# Reading an antibody interface on the copper chaperone CopZ

Let's begin on the surface our antibody covers: a loop running into a helix, flanked by strands, with many glutamates and lysines among a few hydrophobic side chains. It belongs to the copper chaperone CopZ from Halanaerobiales. Every structure and binding effect I describe is computed rather than measured.

Here is the target: MEKIKLYLEELSCPDCANKIEQVLNKTEGVKKADVHYTTSKANVEYDPEKIEISGLKKAVAKTGYKVEKTK

And here is the starting antibody Fv: VH: QVQLVQSGAEVKKPGASVKVSCKASGYTFTDFNMHWVRQAPGQGLEWMGRIIPYFGRTKYAPRLQDRVTMTRDTSTSTVYMELSSLRSEDTAVYYCARLTREGGEEDYWGQGTTVTVSS VL: DVVMTQSPLSLPVTLGQPASISCKSSQSLLDSAGKNYLNWFQQRPGQSPRRLIYEASRLDSGVPDRFSGSGSGTDFTLKISRVEAEDVGVYYCMQNLRTPWTFGQGTRLEIK

Heavy-chain residues carry the prefix H:, light-chain residues carry L:, and target residues have no prefix. Numbering is sequential along each chain, with no antibody scheme applied. We compare each variant with the running best, initially the starting design.

## 1. H:D31N

The way I see it, H:D31N is a predicted loss for binding. In CDR-H1, the aspartate forms a salt bridge with K57 on the target helix. Asparagine keeps the backbone hydrogen bond to S54 but gives up that bridge. The two side chains are similar in size, so I suspect the missing charge.

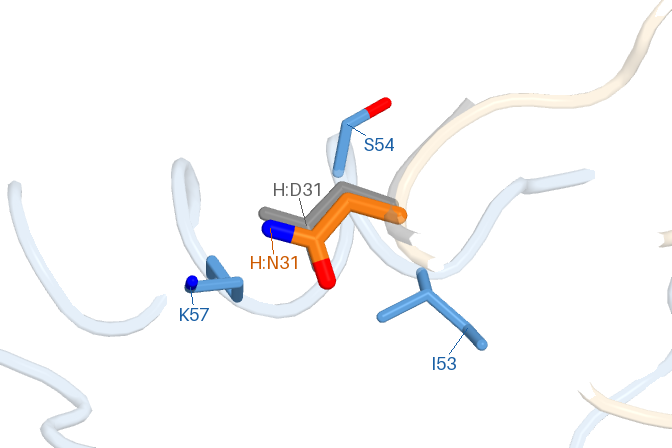
H:D31N beside I53, S54 and K57, with the old side chain gray, the new one orange and target residues blue. The close-ups each come from a single predicted structure, whose polar contacts are dashed; a bond that most other predictions lack is treated as absent in the text.

## 2. H:R101H

Here's my read on H:R101H: probably no real difference in predicted affinity. This CDR-H3 arginine lies against K50 and makes backbone-mediated hydrogen bonds with E49 and E52. Histidine preserves those contacts, which may explain the tie, and adds a bond to the P48 backbone. We keep arginine.

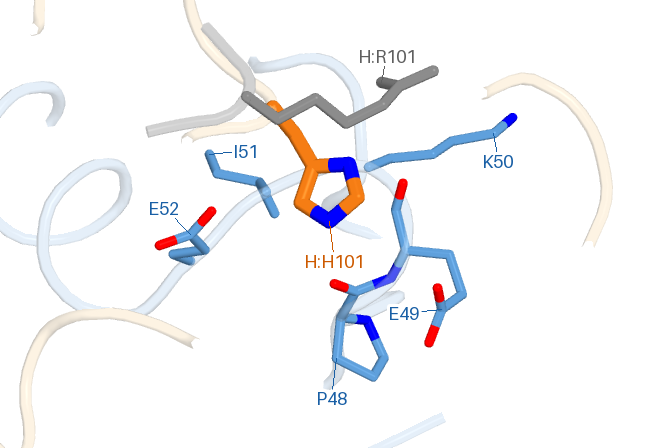
H:R101H with the target stretch from P48 to E52.

## 3. H:F32V

Versus the running best, H:F32V is predicted to bind far worse. The CDR-H1 phenylalanine rests on S54, which the shorter valine hardly reaches. Packing by H:D31 on S54 and H:T100 on E52 also disappears, suggesting that the ring supports its neighbours.

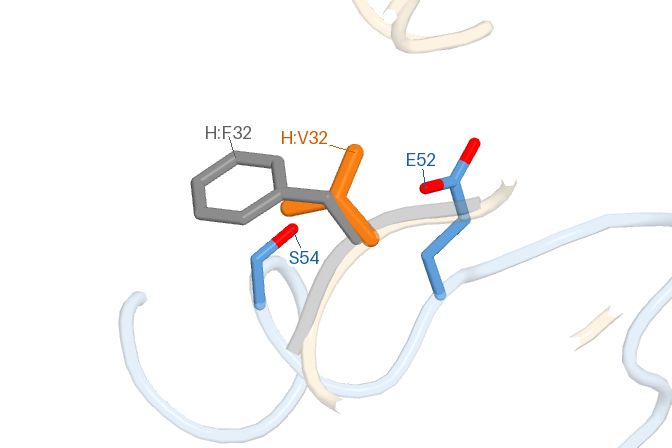
H:F32V near E52 and S54.

## 4. H:Y54D

Introducing H:Y54D is expected to lower binding sharply. This CDR-H2 tyrosine spreads across I4, I53, T70 and K71, and hydrogen-bonds to the K71 backbone. A small, charged aspartate seems ill suited to that partly hydrophobic patch, though the variant cannot be placed reliably enough to check.

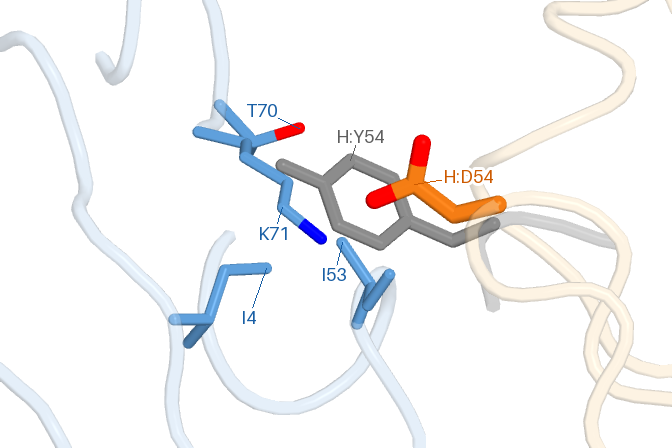
H:Y54D with I4, I53, T70 and K71.

## 5. H:R101D

Once H:R101D is in the sequence, modelled affinity is lower. The antibody adopts a different pose, and this position leaves E49, K50 and E52 to graze the target's H36 and T38. My inference is that the acidic loop accommodates arginine or histidine but repels another negative charge.

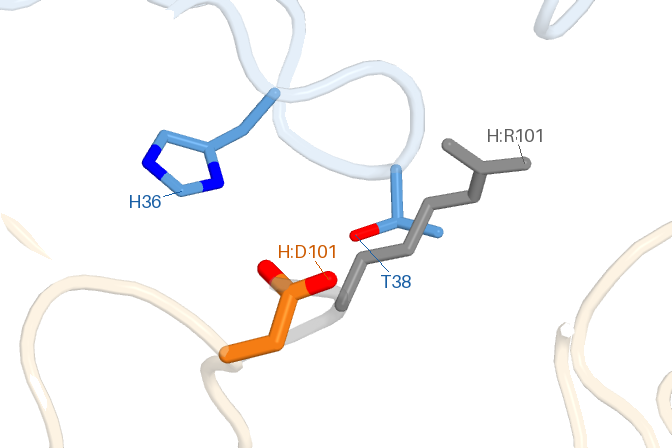
H:R101D near the target's H36 and T38, with the old binder overlaid on the new pose.

## 6. H:L99E

As I see it, H:L99E is a loss for computed binding. The CDR-H3 leucine only brushes E52, while glutamate sits against T39 in a different binding arrangement. So faint an original contact explains little; perhaps leucine helps shape its own loop.

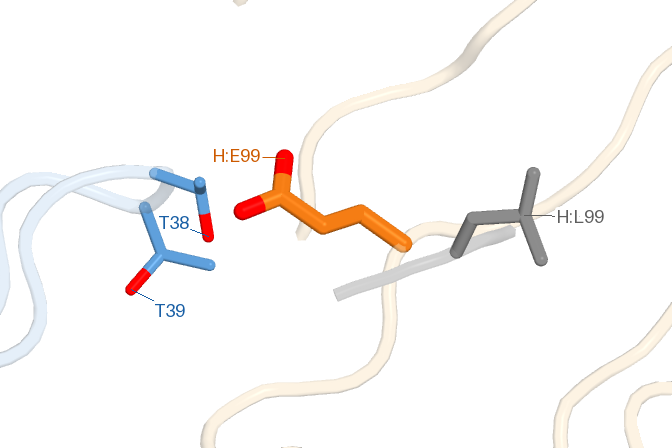
H:L99E near T38 and T39, with the old binder superimposed on the new pose.

## 7. H:N33Y

My read on H:N33Y is a large drop in predicted affinity. This CDR-H1 asparagine nestles against E52, with a backbone hydrogen bond between them. Tyrosine may be too bulky here, but without a trustworthy pose that remains a guess.

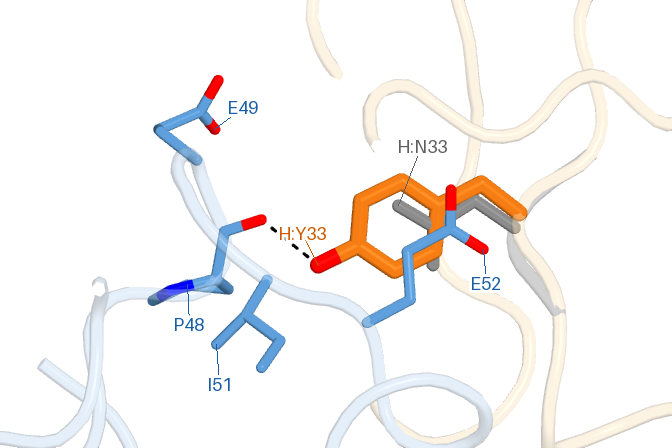
H:N33Y with P48, E49, I51 and E52.

## 8. H:N33M

Against the running best, H:N33M binds worse in the prediction. Methionine retains the E52 contacts and adds packing against P48, so the contacts don't explain the loss. Taken with tyrosine, it hints that this position prefers something small and polar.

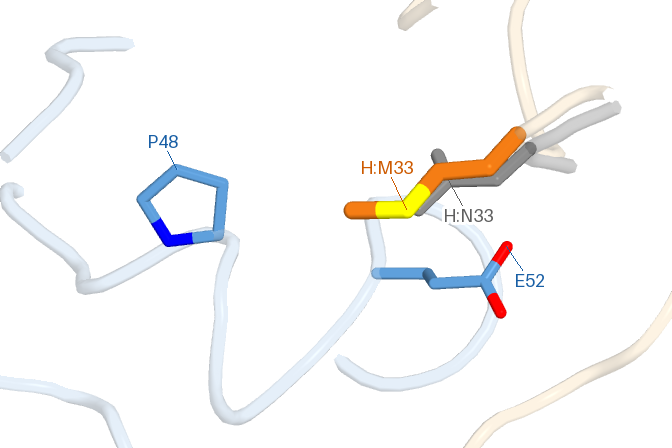
H:N33M beside P48 and E52.

## 9. H:G103S

Introducing H:G103S is predicted to raise binding. The CDR-H3 glycine scarcely meets K58, whereas serine brings a backbone hydrogen bond to it. Nearby, H:T100 trades packing on E52 for a hydrogen bond, and H:R101 loses its K50 packing and E52 bond. Serine may steady a flexible loop in a useful shape. We carry it forward into the running best.

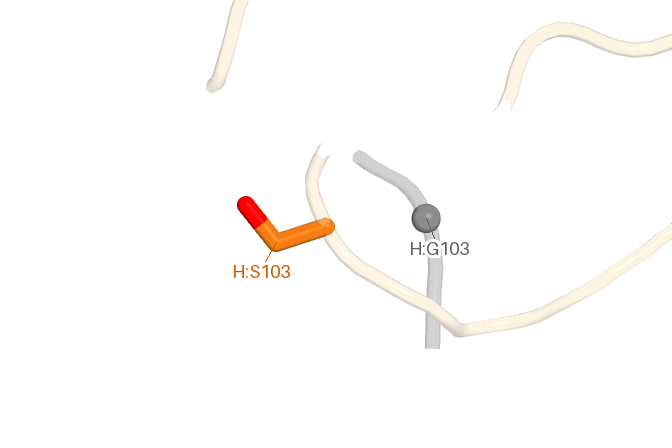
H:G103S, with no target residue close enough to be drawn.

## 10. H:D31T

With H:D31T in the sequence, computed affinity is much lower. Threonine touches I53 and S54 and keeps the backbone-to-backbone bond, but lets go of K57. As with asparagine, the lost salt bridge looks like the main cost.

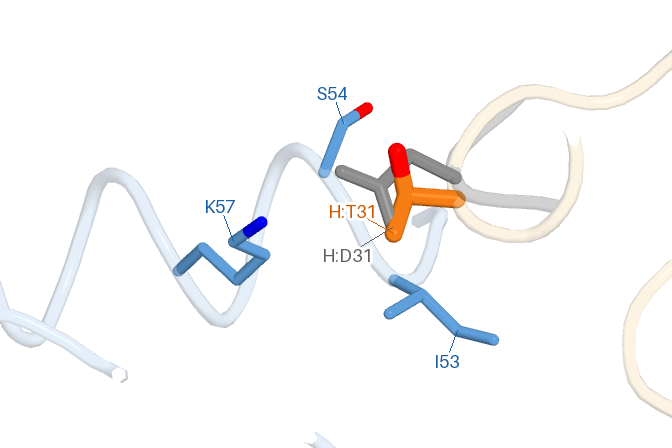
H:D31T alongside I53, S54 and K57.

## 11. H:F55M

To my eye, H:F55M is a loss for modelled binding. Both side chains lean on E2 from CDR-H2, but with methionine, H:K59 loses its packing and salt bridge with E49. The rigid ring may help position the loop in a way that a flexible chain cannot.

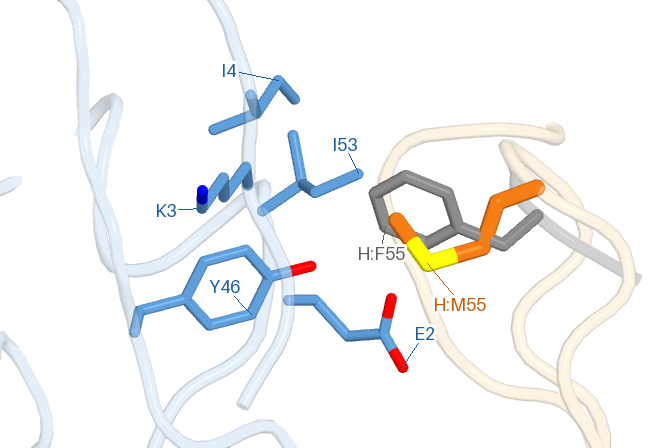
H:F55M among E2, K3, I4, Y46 and I53.

## 12. H:Y54D

Here's my read on H:Y54D, now alongside H:S103: a large loss in expected affinity. Aspartate still touches I53 and hydrogen-bonds to T70, but the packing on I4, T70 and K71 is gone. The antibody shifts, and the bridge from H:K59 to E49 breaks. I take the tyrosine's broad ring to be an anchor.

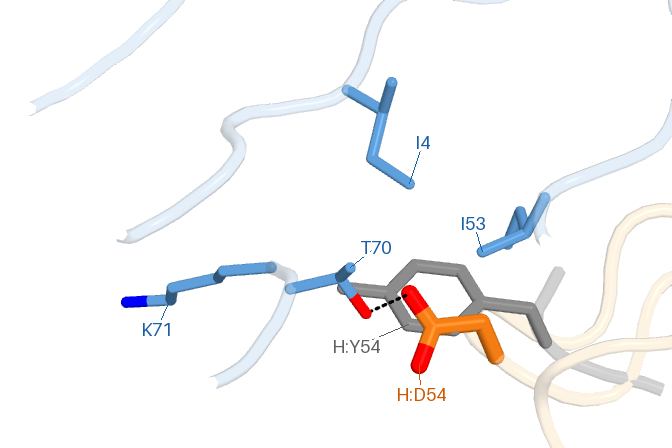
H:Y54D beside I4, I53, T70 and K71.

## 13. H:D31W

Versus the running best, H:D31W is modelled to bind far worse. Tryptophan lies against I53 and K57 but cannot pair with the lysine's charge, and H:K59 also loses its bridge to E49. Bulk appears to be a poor substitute for charge here.

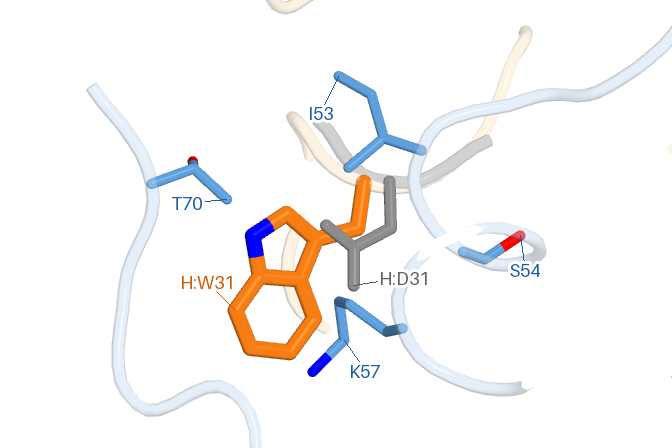
H:D31W with I53, S54, K57 and T70.

## 14. H:F32S

Introducing H:F32S lowers predicted binding steeply. Serine, like valine, makes only glancing contact with S54. The backbone bond from H:N33 to E52 and the bridge from H:K59 to E49 also vanish, again suggesting that the ring organizes its surroundings.

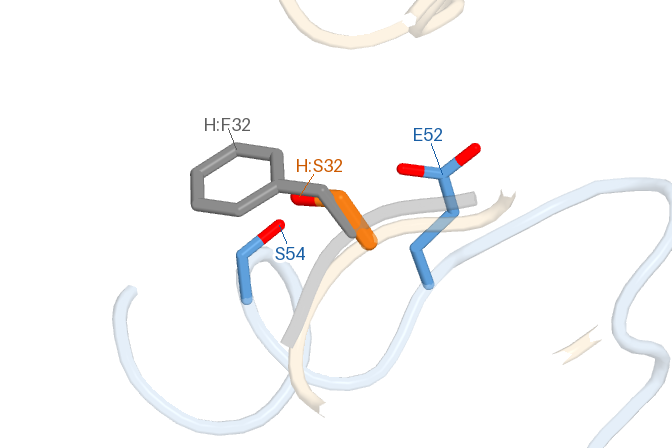
H:F32S near E52 and S54.

## 15. L:A33N

Once L:A33N is in place, affinity is predicted to be higher. In CDR-L1, alanine hardly reaches E28 on a target loop. The longer asparagine packs against it and forms a hydrogen bond, plausibly because an amide makes a good donor for glutamate. H:Y54 also gains a bond to the T70 backbone. This mutation joins H:G103S in the running best.

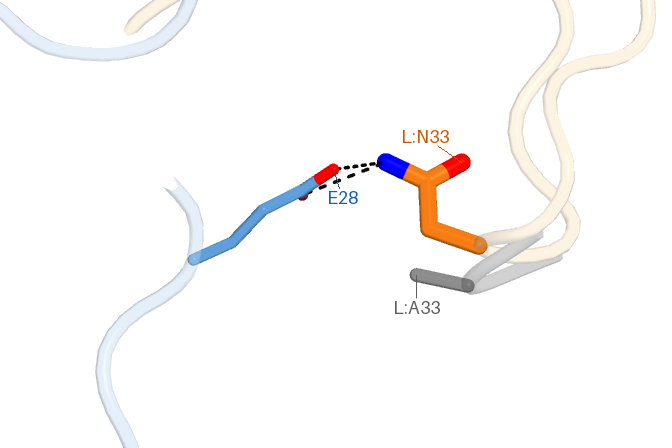
L:A33N beside E28.

## 16. H:E102Q

The way I see it, H:E102Q is a gain for predicted binding. In the running best, this CDR-H3 glutamate bonds to S54 and the G55 backbone and forms a salt bridge with K58. Glutamine gives up the bridge but keeps both hydrogen bonds, adds one to the E52 backbone, and settles against I51 and E52.

Why might that trade pay? A neutral amide can donate hydrogen bonds and approach E52 without charge repulsion. We carry this mutation forward too.

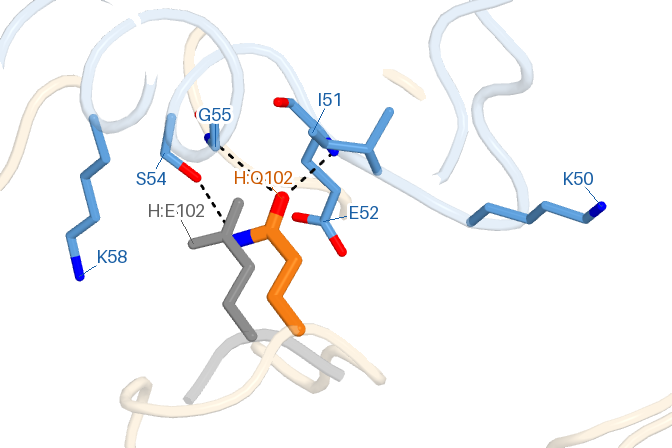
H:E102Q among K50, I51, E52, S54, G55 and K58.

## 17. H:D31W

My read on H:D31W in this updated background is a loss in computed affinity. Tryptophan now keeps both hydrogen bonds with S54 and contacts I53, S54 and K57, which may soften the penalty. The K57 salt bridge is still missing, as in every replacement here.

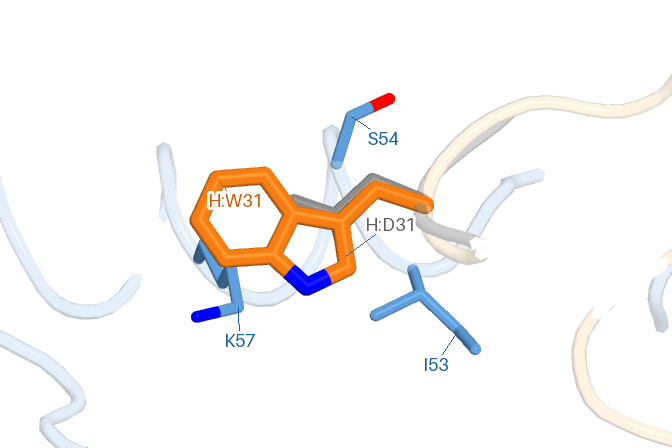
H:D31W next to I53, S54 and K57.

## 18. H:F32Y

Versus the running best, H:F32Y is predicted to bind about equally well. Tyrosine rests on S54 just as phenylalanine does. Set beside valine and serine, this suggests that the ring matters and the hydroxyl adds little. We keep phenylalanine.

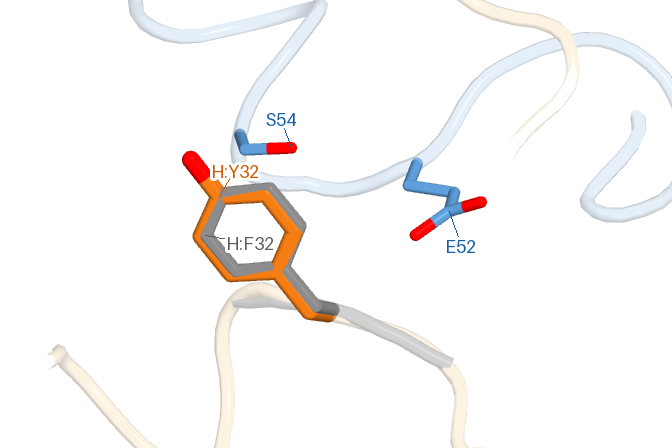
H:F32Y near E52 and S54.

## What this surface asks of a binder

The overall best combines H:G103S, L:A33N and H:E102Q. Its interface is modelled with confidence, and it is predicted to bind far better than the start.

Here is its sequence: VH: QVQLVQSGAEVKKPGASVKVSCKASGYTFTDFNMHWVRQAPGQGLEWMGRIIPYFGRTKYAPRLQDRVTMTRDTSTSTVYMELSSLRSEDTAVYYCARLTRQSGEEDYWGQGTTVTVSS VL: DVVMTQSPLSLPVTLGQPASISCKSSQSLLDSNGKNYLNWFQQRPGQSPRRLIYEASRLDSGVPDRFSGSGSGTDFTLKISRVEAEDVGVYYCMQNLRTPWTFGQGTRLEIK

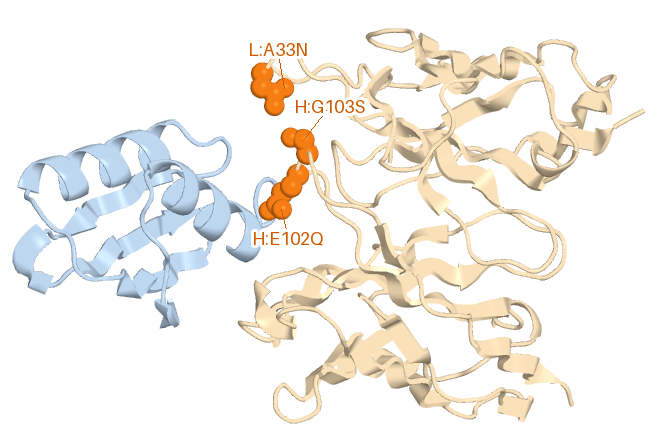
The whole final complex, with the target pale blue, the binder pale orange and side chains that differ from the start as orange spheres.

So what should you take away? The predictions favor aspartate at H:31 facing K57, an aromatic ring at H:32 over S54, and compact asparagine at H:33 beside E52. In CDR-H2, they favor tyrosine at H:54 across the patch around I4 and I53, and phenylalanine at H:55 against E2. Salt bridges from H:R50 and H:K59 to E49, H:R57 to E2, and H:E105 to K58 surround these contacts, though no variant tests them directly.

Elsewhere, the predictions reward neutral polar residues: glutamine at H:102 where the target loop meets the helix, serine at H:103, and asparagine at L:33 facing E28. Position H:101 accepts arginine or histidine.

They argue against removing the charge at H:31, enlarging H:33, replacing those rings with nonaromatic side chains, or placing acids at H:54, H:99 or H:101. Judge each charge by its neighbours: the salt bridge at H:31 appears worth keeping, while H:102, close to the acidic E52, fares better with an amide.